Interviewer: A phenylalanine on a target loop stands out at this site, with both binder helices that reach the surface gathered around it. The target is a cupin domain-containing protein from Nocardia, possibly just one domain of it: MKENLMYLEPKQAKVIFPPDIFTGLGWIDFIYRGRELSQARLNTLLFSPGSRTAWHCIGLGQTLHVTEGSGLVVARDEFVIPVRTGDTVRISPGEEYWQGAMPDSFVSMLALWEGDEVVVGEHIPDAEYAAAVSVARRLPAG

The starting minibinder, our first reference, has 65 residues: MSKEEIIEYLKQAQEYLVKKYGLPEDVDPFDEDNAEEAVEYFLKHVPSPIARRFLRDALEELRKQ

Folding the sequences together gives this model.
Amino acid sequence: MKENLMYLEPKQAKVIFPPDIFTGLGWIDFIYRGRELSQARLNTLLFSPGSRTAWHCIGLGQTLHVTEGSGLVVARDEFVIPVRTGDTVRISPGEEYWQGAMPDSFVSMLALWEGDEVVVGEHIPDAEYAAAVSVARRLPAG
Amino acid sequence: MSKEEIIEYLKQAQEYLVKKYGLPEDVDPFDEDNAEEAVEYFLKHVPSPIARRFLRDALEELRKQ
């Protein structure tokens, strides 16, 4: 019996940001989770102003693509990348980082990664978030 | 996330939206009694597509409570 050549994936209900992984209010839209041989994971993350993830690490890395708004992606040692609509950040396997919205913007990101090796660390306190925002704002546009 | 926590974060978002779009500050207060009405008010007056998506998601969540 031949399998179907293509499918319309069922829509899933959005999930409010789990507080053990995020600070602030936002939503996860689960777009695709691979089956059988595919290990692809694809979400949209909608961050409200000031909201952000905890520190985390994905074993095979992650690609973040900003679909709308302004945010930041932050690695250890104050390595800060300000991002806006159209920007793509690739996080290498094993790197620890967090991401979120700027305090004066929403941000929506596609998050693409593979597998289930995810380690979640500590939340980002307001003071640490503010410091990262200060660094992001000192970086020139372009 | 509890309803109380959602409302606290909505208050923060409200401050941003009022300031950015010049909306009347007397539309508040956000509390457990008026949160849905407040979100519906912002949905009628905020033009930003991403902010509107956030507000619709928030309204749906409040209605589950």

How are its mutants judged?

Designer: Nothing is measured in a lab: the structures are predictions, and each effect is read from the computed interface.

Interviewer: Take Y to M at position 9 with Y to N at position 16, both in helix 1. Y9 touches target G24 and L25, Y16 touches target P49, D104 and F106, and each makes a backbone hydrogen bond.

Designer: Predicted affinity falls sharply, and no reliable pose emerges. Losing both rings may leave helix 1 poorly anchored.

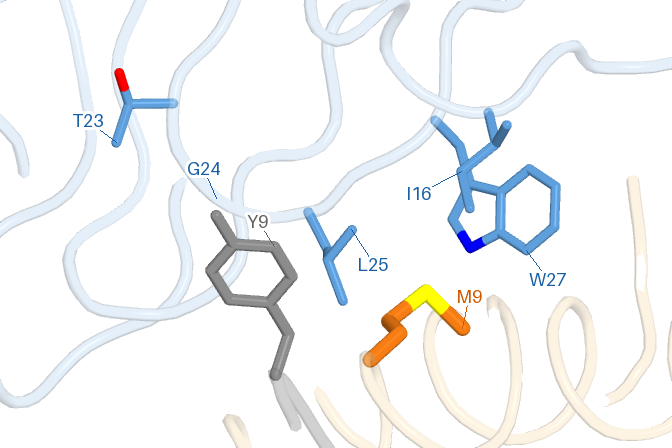
Y to M at position 9, old side chain gray and new orange, with target G24, L25 and W27 in blue. The close-ups each come from a single predicted structure, whose polar contacts are dashed; only those that persist from model to model count as bonds in the text.

Interviewer: What about Y to E at position 9 with I to R at position 50? I50, in helix 3, nestles against target L46, E68, F106, V107 and S108.

Designer: The calculation strongly disfavors this mutant and cannot place it confidently. Both substitutions bring charge to largely nonpolar contacts, which is probably costly.

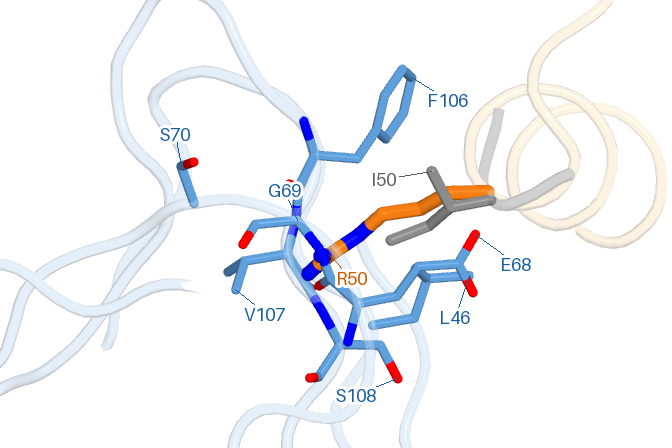
I to R at position 50, overlaid on the reference pose, near target L46, E68 and F106.

Interviewer: And Y to V at position 9 with R to K at position 53? R53 forms a salt bridge with target E68.

Designer: The modelled interaction gets much weaker, with no dependable pose. Lysine keeps the charge but has less reach, and valine lacks tyrosine's ring and hydroxyl; either could matter.

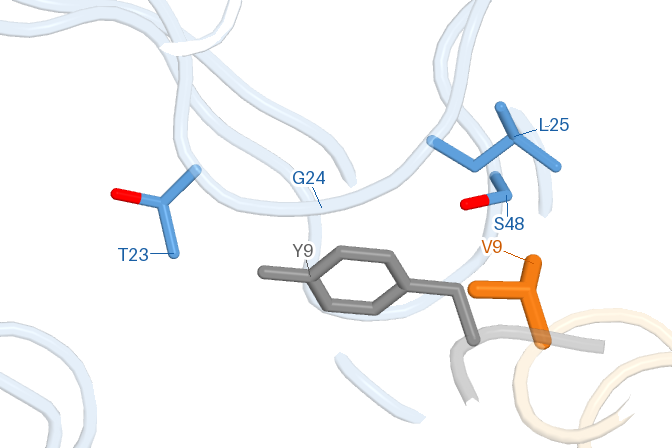
Y to V at position 9, beside target G24, L25 and S48.

Interviewer: Suppose I to R at position 50 comes with F to L at position 54. F54 rests on target L25, W27, S48 and F106.

Designer: That is computed to be very unfavorable, and the pose is uncertain. Helix 3's hydrophobic center probably suffers from gaining a charge while losing a ring.

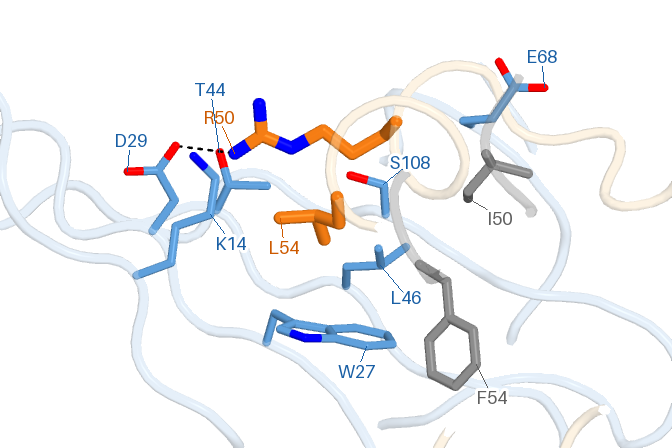
I to R at position 50 and F to L at position 54, near target W27, L46 and E68.

Interviewer: How about Y to W at position 16 with D to W at position 57? D57 lies against target W27 and pairs with the charge of target K14.

Designer: They are predicted to diminish binding greatly. W16 keeps tyrosine's contacts and W57 meets target I16, L25 and W27, but the K14 salt bridge goes. Binder I6 and L10 also lose contacts, suggesting the added bulk disturbs the fit.

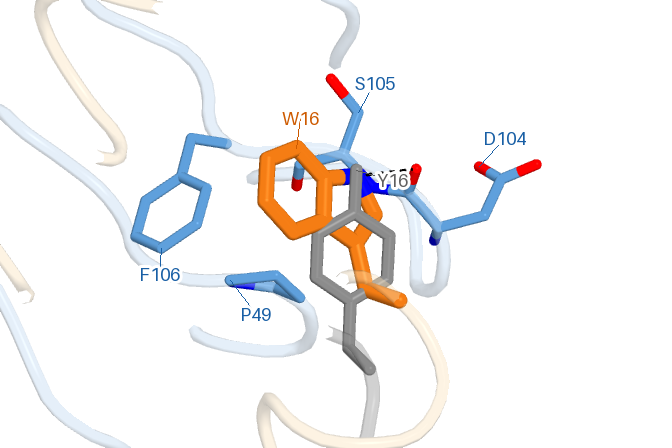
Y to W at position 16, with target P49, D104 and F106.

Interviewer: Consider L to M at position 10 with A to K at position 51. L10 touches target L25, and A51 touches target F106.

Designer: Predicted affinity falls steeply, leaving no trustworthy pose. A long, charged lysine may not fit beside F106, though methionine could contribute.

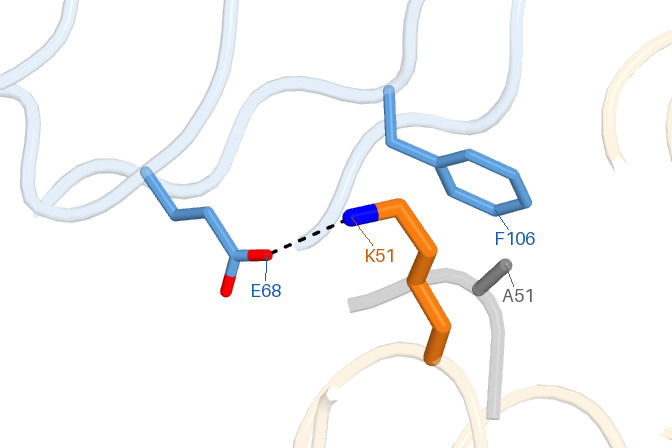
A to K at position 51, near target E68 and F106.

Interviewer: What of Y to Q at position 16 with A to R at position 58? A58 sits against target W27.

Designer: This pair is heavily disfavored by the calculation, and its placement is unresolved. Arginine might crowd W27, and glutamine offers the target loop little nonpolar surface.

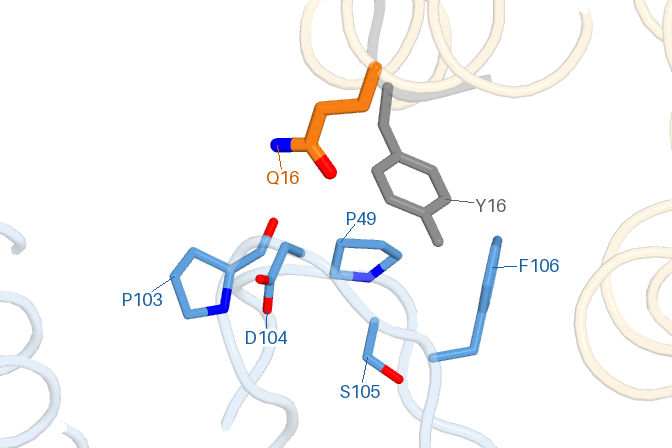
Y to Q at position 16, overlaid on the reference pose, by target P49, D104 and F106.

Interviewer: And A to L at position 13 with A to T at position 58? Unlike A58, A13 has no consistent target contact.

Designer: These are predicted to boost binding, and the mutant becomes the reference. L13 reaches target P49 and F106, plausibly filling a hydrophobic gap, while T58 hydrogen-bonds to W27. Either could account for the gain.

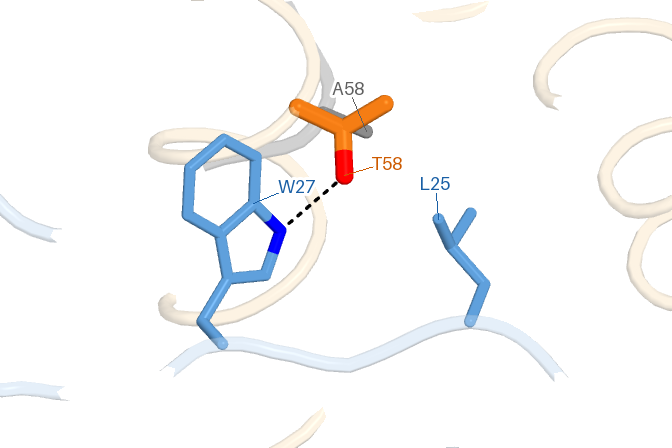
A to T at position 58, beside target L25 and W27.

Interviewer: What about P to A at binder position 49 with I to L at position 50? That proline only grazes target E68, while I50 fills its patch alongside.

Designer: The modelled interaction gets weaker. L50 keeps the same neighbors and A49 makes no lasting contact, so contacts explain little. Proline's rigidity or isoleucine's shape may matter.

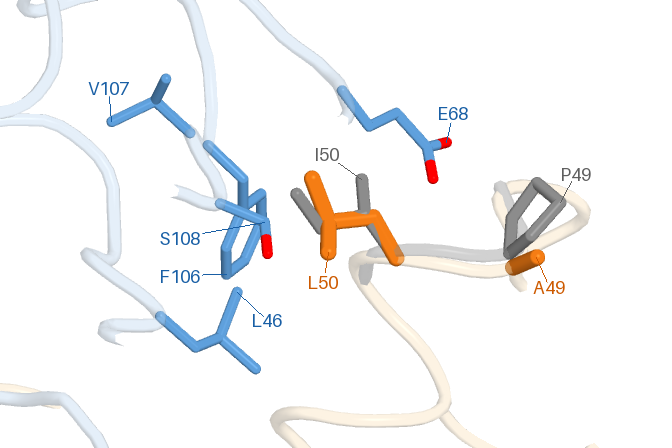
P to A at position 49 and I to L at position 50, near target L46, E68 and F106.

Interviewer: Take Y to W at position 9 with A to M at position 51, enlarging the residues against target L25 and F106.

Designer: The result is computed to be highly unfavorable. W9 spreads onto target G50 and S51, and M51 still meets F106. However, Y9's and Y16's backbone hydrogen bonds vanish, and R53 leaves E68 to sit near the like-charged target K14. The bulk probably shifts the binder.

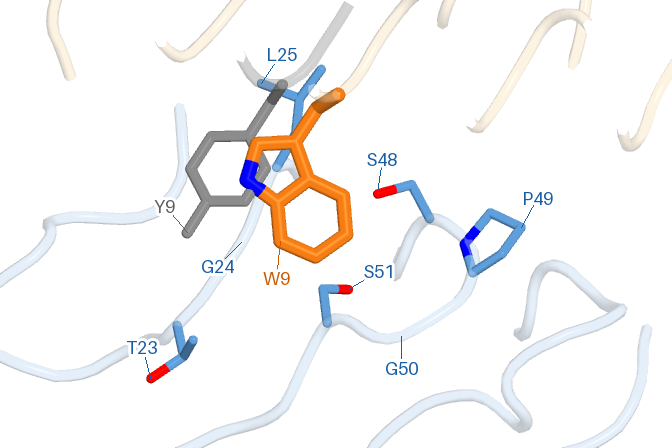
Y to W at position 9, among target G24, L25, G50 and S51.

Interviewer: How about Y to V at position 16 with D to N at position 57? Y16 hydrogen-bonds to target D104's backbone, and D57 has its salt bridge to K14.

Designer: Predicted affinity rises, making this the reference. Both bonds go, yet V16 still touches target P49 and D104, and N57 still touches K14 and W27. Y9 trades target G24 for hydrogen bonds to target S48 and the P49 backbone. Perhaps a smaller residue lets helix 1 settle better, but neither substitution is isolated.

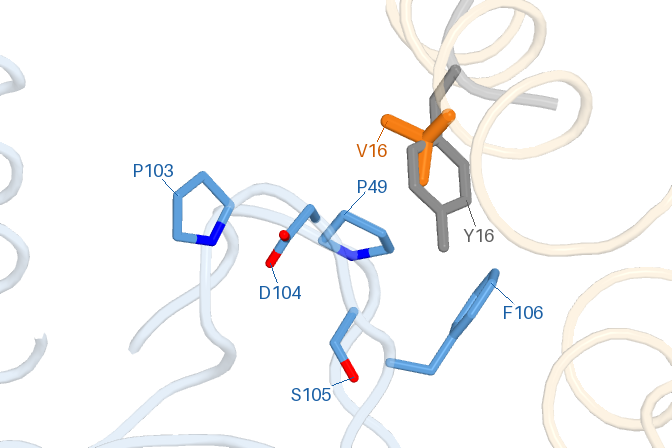
Y to V at position 16, with target P49, D104 and F106.

Interviewer: From there, what about Y to E at position 9, where those new bonds are, with I to A at position 50, in the patch by target L46?

Designer: The calculation disfavors it. E9 touches target G24 and L25 without either hydrogen bond, and A50 retains only E68. Binder S48 and P49 also engage E68, apparently too little to replace the lost packing.

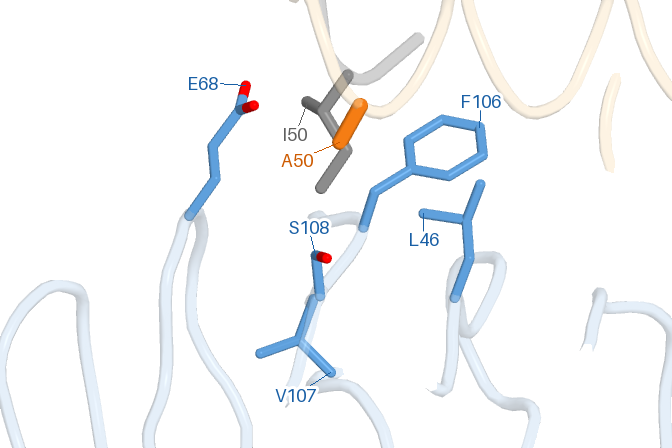
I to A at position 50, near target L46, E68 and F106.

Interviewer: And Y to E at position 9 with V to Y at position 16, restoring the ring where valine meets target P49 and D104?

Designer: This is predicted to diminish binding. Y16 regains F106 and its D104 hydrogen bond, but E9 lacks tyrosine's bonds, L13 loses target P49, and binder L17 loses F106. The ring may displace its neighbors.

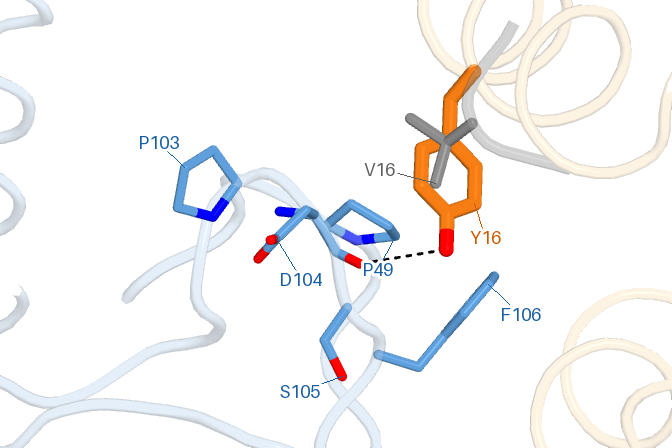
V to Y at position 16, beside target P49, D104 and F106.

Interviewer: Consider L to F at position 17 with I to A at position 50. Both original residues touch target F106.

Designer: The modelled interaction gets far weaker. F17 still meets F106, but A50 again keeps only E68, and Y9 loses target S48. A hollow at position 50, perhaps with crowding at 17, would explain it.

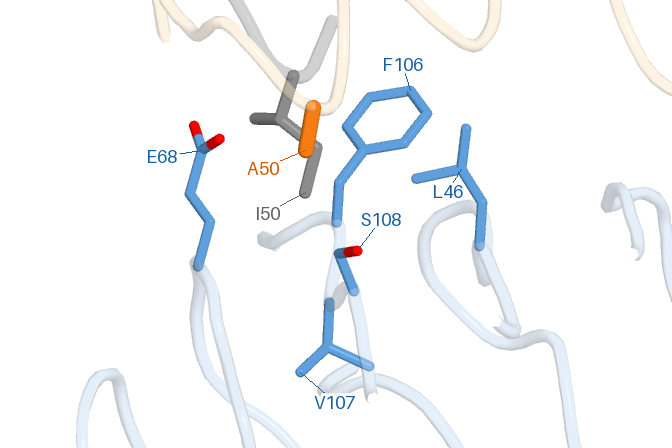
I to A at position 50, with target L46, F106 and V107.

Interviewer: What of Y to E at position 9 with F to L at position 54? Both rings rest on target L25 and S48.

Designer: Predicted affinity falls a long way, and no convincing pose remains. The other E9 mutants of this reference keep a pose, hinting that F54's ring matters.

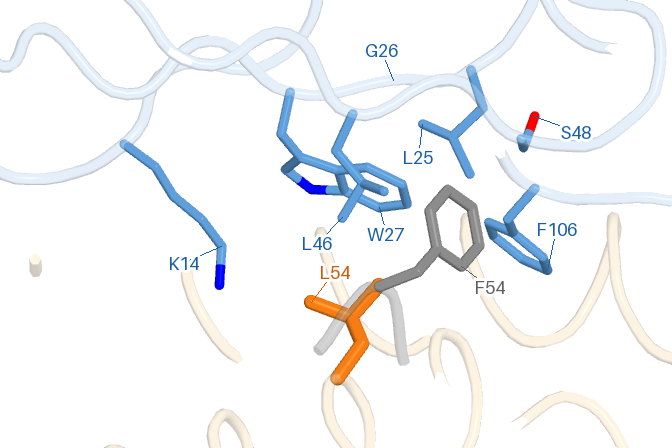
F to L at position 54, among target L25, W27 and F106.

Interviewer: Suppose F to V at position 54 comes with N to K at position 57. Both original residues touch target W27, and N57 also touches K14.

Designer: That is computed to be unfavorable. V54 reaches only target L46 and F106, while K57 leaves K14 and forms a salt bridge with target D29. The bridge seemingly cannot make up for the missing ring.

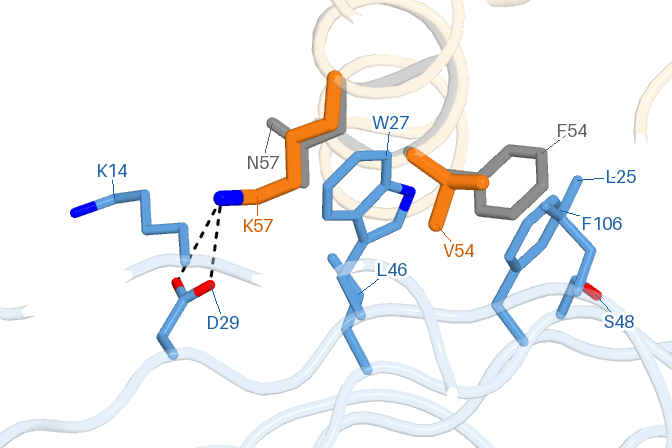
F to V at position 54 and N to K at position 57, near target W27, D29 and F106.

Interviewer: And Y to M at position 9 with Y to H at position 21? Y21 lies against target F106 and hydrogen-bonds to its backbone.

Designer: The mutant is disfavored by the calculation. H21 still touches F106 but bonds to the D104 backbone instead. M9 touches target G24 and L25 and cannot replace tyrosine's hydrogen bonds, a plausible cost.

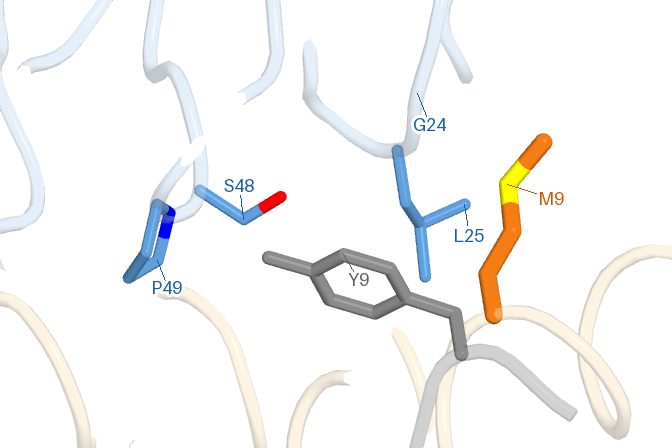
Y to M at position 9, near target G24, L25, S48 and P49.

Interviewer: Which design comes out best overall?

Designer: The reference carrying L13, V16, N57 and T58. Its modelled interface is confident, and its predicted binding is far better than the start's: MSKEEIIEYLKQLQEVLVKKYGLPEDVDPFDEDNAEEAVEYFLKHVPSPIARRFLRNTLEELRKQ

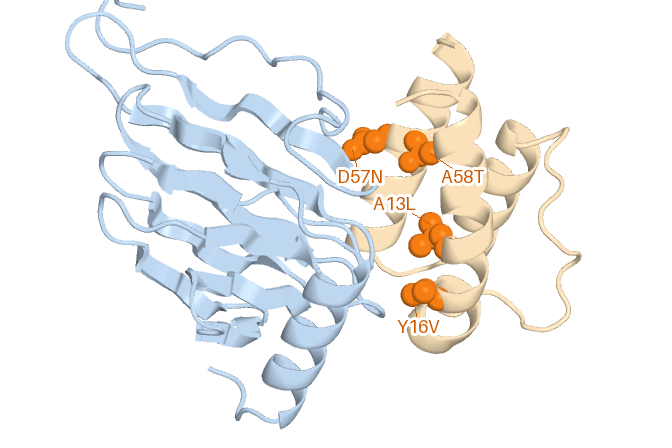
The final complex, target pale blue and binder pale orange, with substituted side chains as orange spheres.

Interviewer: So what does this target want from a binder?

Designer: The predictions favor a snug hydrophobic rim around target F106, built from binder L13, L17, Y21, I50, a small A51 and F54. Position 50 suits isoleucine, and position 54 an aromatic ring spanning target L25, W27 and F106. Tyrosine at position 9 supplies both packing and hydrogen bonds, while R53 pairs with target E68. Compact V16 and neutral N57 are favored together, as are L13 and T58, although T58's hydrogen bond does not persist in the final model.

The calculations argue against charge at positions 9, 50 and 51, shrinking 50 or 54, and extra bulk at 9, 16, 51, 57 or 58. Since every mutant pairs two substitutions, these preferences for individual positions remain inferences.